The target was a CHK kinase-like domain-containing protein from Diploscapter pachys: MNGFIIMDYIESDDFSICDNITFDELKQVLKALVEYSTIGEKIDENTSKKFRSKLYSKMMENMVHEDAKKMAVEGTRSFDSGSLSDIIDDYEHVYMEAMTLDKIKQFDSLFANLEMKEVLIHGDLWSTNLMWKRDENGHLQLKAIVDYQFAHFNSPALDITRLIISTMSGKDRRLHYDEIIKTYHDYIVEAFGEKPVPFTLDQVERMKNLTVH

The starting design was a 92-residue minibinder: MYEKMAKFAGELFDAIERGEVTREERVERVERFVDENDLDRKEIFTLLFLLSIVYYGQFLGERKRDELRRFLSSGDDDFARLIDFVFYLMSS

The predicted pose of the binder on its target:
Amino acid sequence: MNGFIIMDYIESDDFSICDNITFDELKQVLKALVEYSTIGEKIDENTSKKFRSKLYSKMMENMVHEDAKKMAVEGTRSFDSGSLSDIIDDYEHVYMEAMTLDKIKQFDSLFANLEMKEVLIHGDLWSTNLMWKRDENGHLQLKAIVDYQFAHFNSPALDITRLIISTMSGKDRRLHYDEIIKTYHDYIVEAFGEKPVPFTLDQVERMKNLTVH
Amino acid sequence: MYEKMAKFAGELFDAIERGEVTREERVERVERFVDENDLDRKEIFTLLFLLSIVYYGQFLGERKRDELRRFLSSGDDDFARLIDFVFYLMSS
Repeated sequence: MNGFIIMDYIESDDFSICDNITFDELKQVLKALVEYSTIGEKIDENTSKKFRSKLYSKMMENMVHEDAKKMAVEGTRSFDSGSLSDIIDDYEHVYMEAMTLDKIKQFDSLFANLEMKEVLIHGDLWSTNLMWKRDENGHLQLKAIVDYQFAHFNSPALDITRLIISTMSGKDRRLHYDEIIKTYHDYIVEAFGEKPVPFTLDQVERMKNLTVH
Repeated sequence: MYEKMAKFAGELFDAIERGEVTREERVERVERFVDENDLDRKEIFTLLFLLSIVYYGQFLGERKRDELRRFLSSGDDDFARLIDFVFYLMSS
């Protein structure tokens, strides 16, 4: 999908991929995602079918490129006198097996196993696509979500999992995971109002199976 | 142990960027770290992954090198975020 979003100038603070947000700050992103999903529900089924794809595996194809894998292993050997040679050979074997297109495509089936209705998602929702500005108390206020070029219909797990991994510390993520899921579902219920809710709390809770340790 | 390995990788990255270590010296530092911490096989795999990122980091632009430096020093990571960060580094 080729496209761009034309936006008014938005005053924002510098925010690095290394920076963390709080759960309260994360709630702003969750609400925006839910609102985006409600827009997607206005799209007819025939049109929405054109935008259903397994983009996760397509996005990861560059990581499985043979040259990239060779460079990663070559890098490790540059730190070795030979004393780790056998372990590096084992590492290379494991790494080359883990980074195959077939293994990455298995993640697509993990999303399908959630059995959630597909909704309109951002498709590339991580920290660099969030624009923030600190208020007078130092709290981040979400100003924009940008770069919708990968938008499509899929599991919301793709967006939420990527979001929490890229913006929260591992400690905060594990501490607040149940609250994050409940809050997302509450926002879905609120935004859909009298319309059928696209998935249950239990289905959203199954997203825990996708959290990488 | 992950935090200790990430800190070590960050310190090694800084030393390499400043020209403070030769190839022989960085090899020695890694060997010493493995021995002194009695790393098991899984820990050595994690260390090797971190070292591949340090190696790749030498070819990054200044912004991404600074972000890598901050990432490795953060002390609040897990493997999931490390993988996502590598995906970021490879994007351009």

On one side of the site, target helices presented a largely nonpolar surface that included M71, F79, I87 and Y91. On the other, loop residues D14 to N20 joined W126 and the stretch from R162 to R174 in a mix of charges, nonpolar patches and exposed backbone. Every structure and binding outcome described here was computed, with nothing measured.

## Candidate 1: L51V

The starting design was the first template, the best design so far. Its L51, in helix 3, rested against target F79. The prediction marked L51V as a likely setback. Valine still reached F79, so the contacts offered no clear explanation, although its β-branched side chain generally suits a helix less well.

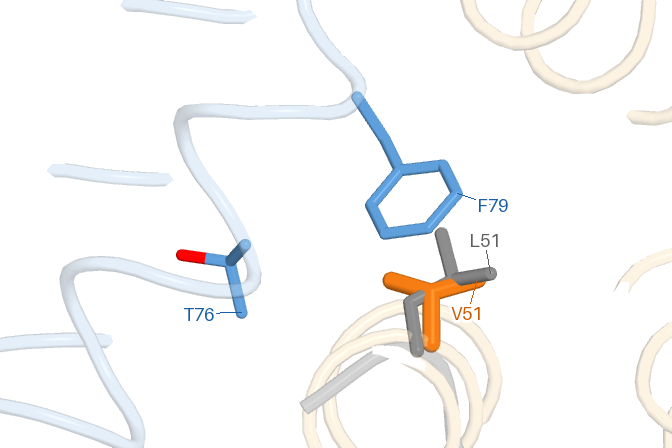
Binder L51V is shown near target T76 and F79, with the old side chain gray, the new one orange and target residues blue. Here and below, any dashes link polar atoms that lie close in one sampled model; the text goes by what most predictions agree on, which may be fewer bonds.

## Candidate 2: R23D+Y55W

Binder R23 touched target S78, and binder Y55 lay across target M71, G75 and S78. Predicted affinity after R23D+Y55W stood about level with that of the template, which was retained. D23 made no lasting contact, while W55 kept M71 and G75. The mutations may each have been harmless or may have offset one another.

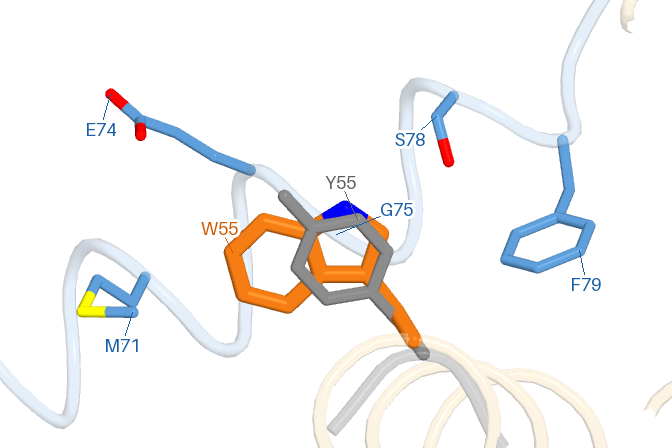
Binder Y55W is shown with target M71, E74, G75, S78 and F79.

## Candidate 3: L48V

Binder L48, in helix 3, sat among target T76, I88 and Y91. The modelled affinity of the L48V variant came out behind that of the template. Valine kept the same neighbours but, being a carbon smaller, probably filled the space between them less snugly.

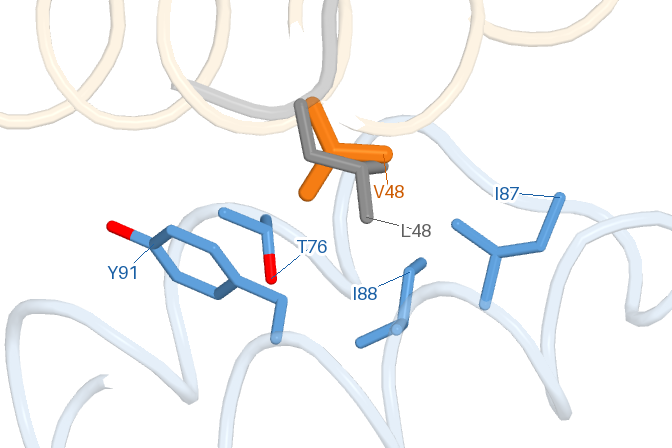
Binder L48V is shown with target T76, I87, I88 and Y91.

## Candidate 4: L12I

From helix 1, binder L12 met target F79. The computed binding outlook for L12I was likely negative. Isoleucine still met F79, but binder F59 left target M71 and binder D78 lost its salt bridge to target R174. Moving the branch point may have disturbed the packing of the helices.

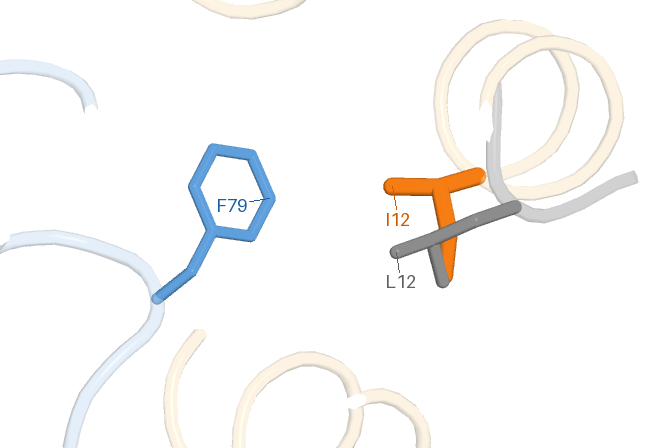
Binder L12I is shown beside target F79.

## Candidate 5: F45I+L51I+D78E

Binder F45 covered target I87, D90, Y91 and V94, binder L51 touched target F79, and binder D78 paired with target R173 and R174. F45I+L51I+D78E was predicted to be a setback. In a shifted pose, I45 only grazed its patch, I51 added target T76, and E78 held no steady contact. The loss of either the broad ring or the salt bridges could have contributed.

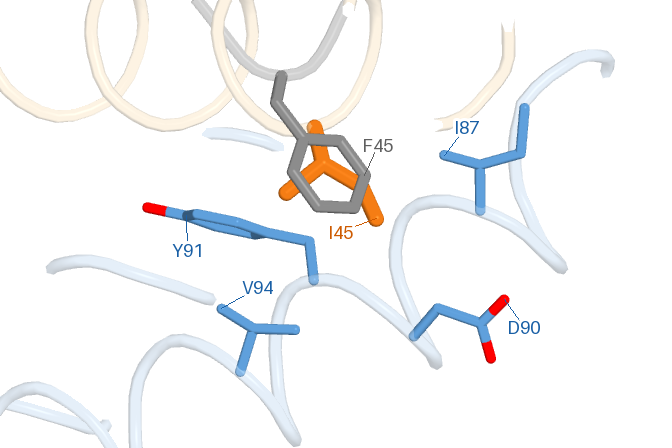
Binder F45I is shown with target I87, D90, Y91 and V94.

## Candidate 6: L48N+D84A

Binder L48 nestled against target T76, I88 and Y91, while binder D84, in helix 5, formed a salt bridge with target R162. Predicted affinity after L48N+D84A stood far below that of the template. The binder could not be placed reliably. A polar amide in a nonpolar hollow was a plausible cause, but its effect could not be separated from that of D84A.

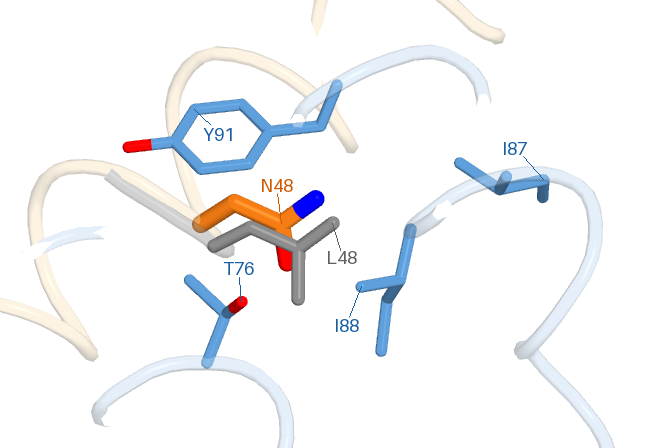
Binder L48N is shown with target T76, I87, I88 and Y91.

## Candidate 7: S52T+E67A+A80R

Binder S52, E67 and A80 touched target A72, I17 and I165, respectively. Set against the template, the S52T+E67A+A80R variant came out behind in computed affinity. T52 kept its partner, but A67 and R80 made only glancing contacts, and binder R81 lost a hydrogen bond to the backbone of target I17. Trimming one side chain and enlarging another may have loosened this side of the interface.

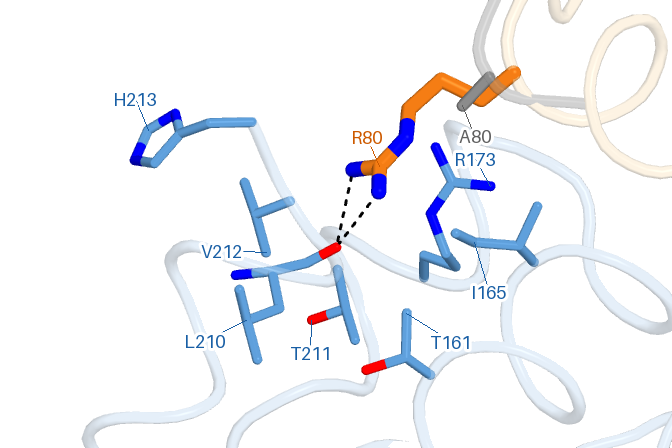
Binder A80R is shown with target T161, I165, R173, L210, T211, V212 and H213.

## Candidate 8: V27A+D84I

Binder V27, in helix 2, lay against target F79, D80 and S81, and binder D84 paired with target R162. V27A+D84I was modelled as a likely improvement and became the template. A27 kept the same neighbours, while nearby binder R26 gained hydrogen bonds to target S78. I84 exchanged the salt bridge for packing against target I165 and S166. Better seating of helix 2, new nonpolar contact, or both could explain the gain.

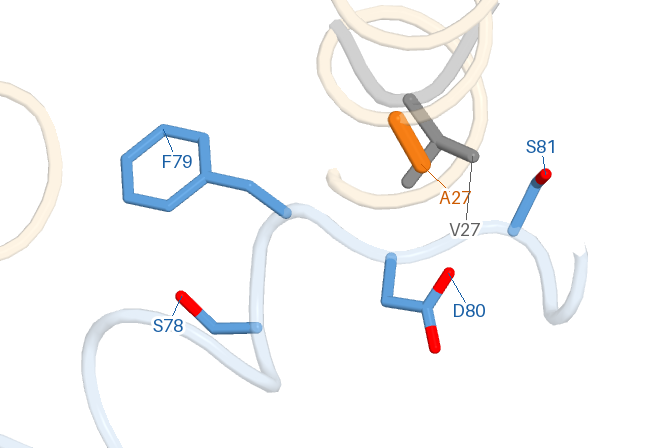
Binder V27A is shown with target S78, F79, D80 and S81.

## Candidate 9: F87E

Binder F87, in helix 5, contacted target M60, M63 and W126. The predicted binding outlook for F87E was positive, and the mutation was carried forward. Glutamate gave up the methionines, stayed against W126 and formed a salt bridge with target R162. It probably supplied the countercharge that this arginine had lost with D84I.

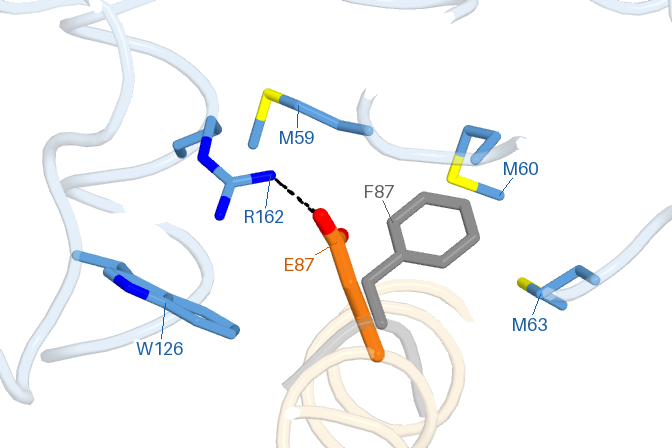
Binder F87E is shown with target M59, M60, M63, W126 and R162.

## Candidate 10: F59Y+R81P

Binder F59 touched target M71. Binder R81, in helix 5, hydrogen-bonded to target N20 and to the target backbone at I17, D19, I165, S166 and M168. Expected affinity after F59Y+R81P stood below that of the template. The pose shifted, with Y59 still on M71 and P81 merely resting against target I165 and T211. Proline cannot donate hydrogen bonds and can distort helices, making it the likelier cause.

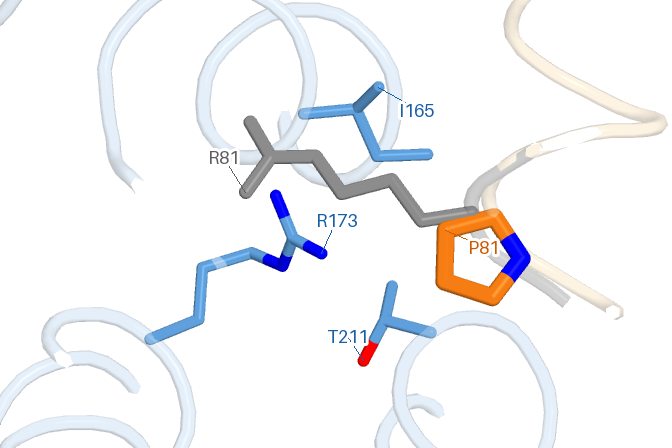
Binder R81P is shown with target I165, R173 and T211, the old binder overlaid on the new pose.

## Candidate 11: L12W+R81L

Binder L12 leaned on target F79, while binder R81 linked two target segments through its hydrogen bonds. The modelled affinity of the L12W+R81L variant came out far behind that of the template. The binder adopted a different pose, with W12 still on F79 but L81 against target Y56, F111 and L158. Losing the arginine's network probably unseated it, perhaps aided by the bulk of tryptophan.

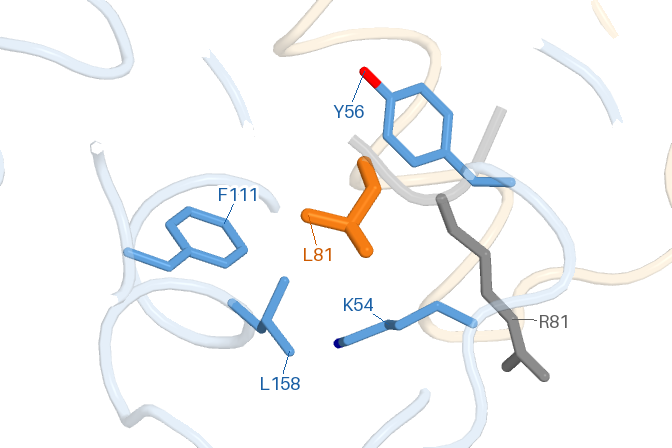
Binder R81L is shown with target K54, Y56, F111 and L158, the old binder overlaid on the new pose.

## Candidate 12: R63E+R81V+E87K

Binder R63 and E87 formed salt bridges with target D14 and R162, respectively, and binder R81 gripped the target backbone. The computed binding outlook for R63E+R81V+E87K was likely negative. In a shifted pose, E63 had no stable partner, V81 met target F107 and F111, and K87 lay near the like charge of target R173. Each mutation removed a complementary polar interaction, so all may have contributed.

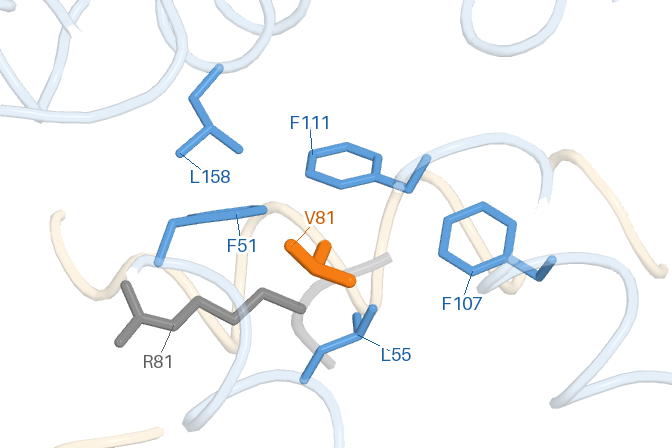
Binder R81V is shown with target F51, L55, F107, F111 and L158, the old binder overlaid on the new pose.

## Candidate 13: A6M+Y55W

Binder A6, in helix 1, had no persistent target contact, and binder Y55 now touched target M71 and G75. A6M+Y55W was predicted to be an improvement and became the template. W55 extended onto target F79, while M6 remained off the interface. The larger ring may have helped, but Y55W had brought no net gain alongside R23D, so M6 or the intervening mutations may also have mattered.

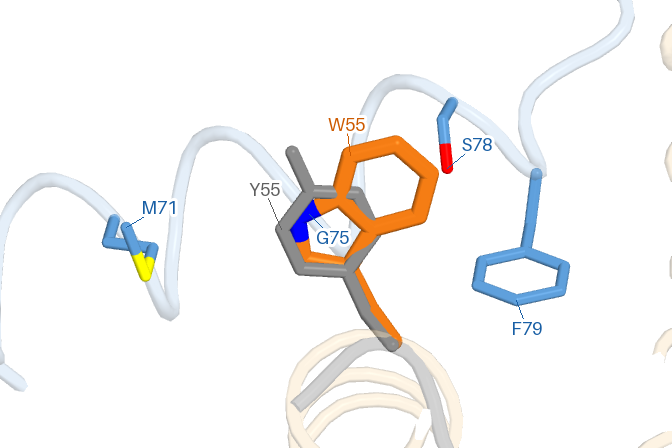
Binder Y55W is shown with target M71, G75, S78 and F79.

## Candidate 14: M90F

Binder M90, near the C terminus, touched target N62 and M63, and its backbone hydrogen-bonded to N62. Computed affinity after M90F stood roughly level with that of the template, and the mutation was not kept. F90 made no consistent contact, suggesting that the methionine's contacts mattered little or were offset by new hydrogen bonds from binder S52 and Y56 to the target backbone.

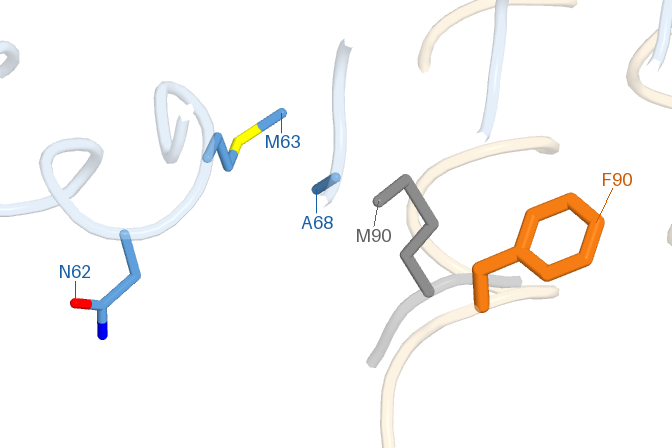
Binder M90F is shown with target N62, M63 and A68.

## Candidate 15: E31D+F49E+V86A

Binder E31 hydrogen-bonded to target S81 and S83, binder F49 lay on target Y95, and binder V86 brushed target M63. The E31D+F49E+V86A variant came out ahead in predicted affinity and became the template. D31 held both serines with a shorter side chain, E49 hydrogen-bonded to target Y91, and A86 had no regular contact. Binder Y56 also settled against target A68, M71 and A72. The added contacts plausibly helped, though no single mutation could be credited.

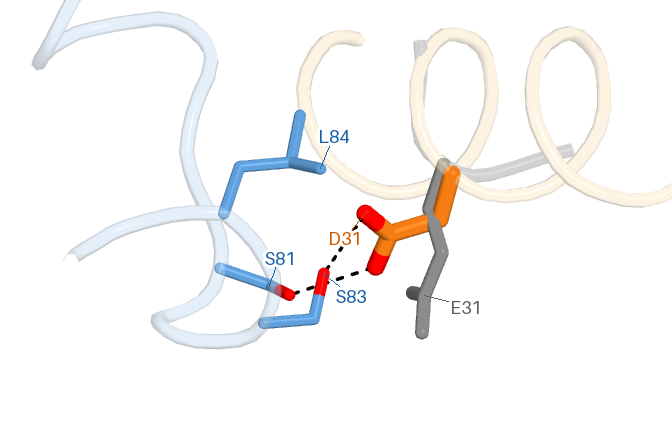
Binder E31D is shown with target S81, S83 and L84.

## Candidate 16: Y56F+E87F

Binder Y56 contacted target A68, M71 and A72, while binder E87 engaged target W126 and R162. The modelled binding outlook for Y56F+E87F was likely negative. F56 kept only M71, and F87 touched target M63 and W126 without the salt bridge. Reversing the favorable F87E mutation probably accounted for at least part of the decline.

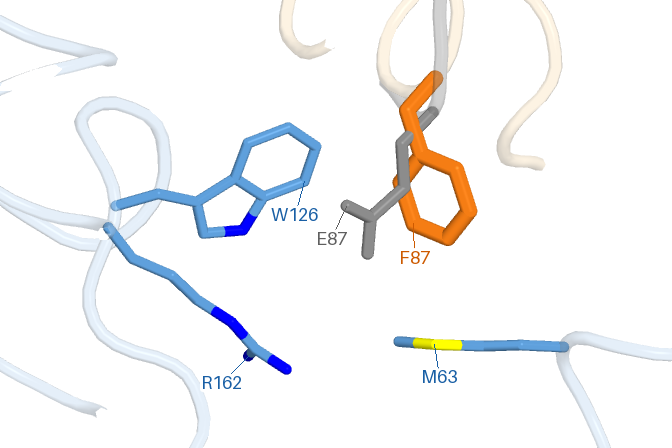
Binder E87F is shown with target M63, W126 and R162.

## What the predictions favored

Candidate 15 was the best overall, with a confidently modelled interface and predicted binding far better than at the start. It carried A6M+V27A+E31D+F49E+Y55W+D84I+V86A+F87E.

Its sequence was: MYEKMMKFAGELFDAIERGEVTREERAERVDRFVDENDLDRKEIFTLLELLSIVWYGQFLGERKRDELRRFLSSGDDDFARLIIFAEYLMSS

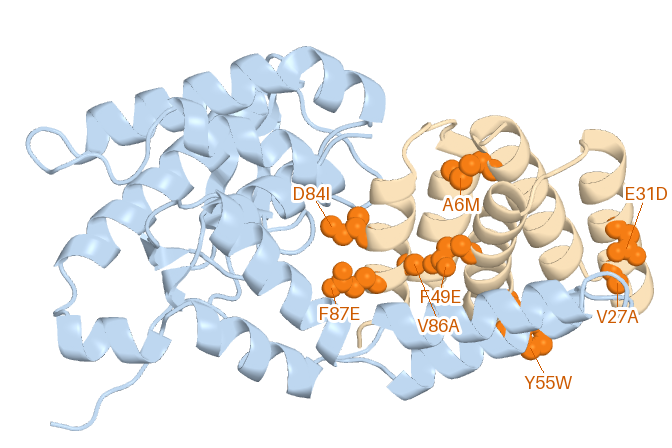
The final complex is shown with the target pale blue, the binder pale orange and side chains that differ from the start as orange spheres.

On the nonpolar side of the site, the predictions favored enclosing target F79 with binder L12, A27, L51 and W55, and covering the helix around target Y91 with binder F45 and L48. At the margins, the favored design placed hydrogen-bonding side chains, binder R26, D31 and E49, against target serines and tyrosine.

On the other side, they favored arginine at binder position 81 to hold the target backbone, and glutamate at 87 to pair with target R162, alongside a nonpolar isoleucine at 84. Binder R63, R70 and D78 supplied complementary charges around them. Changes to avoid included exchanging the binder's leucines at 12, 48 or 51 for β-branched residues and, on evidence from combined mutations only, making position 48 polar, reversing paired charges or replacing R81.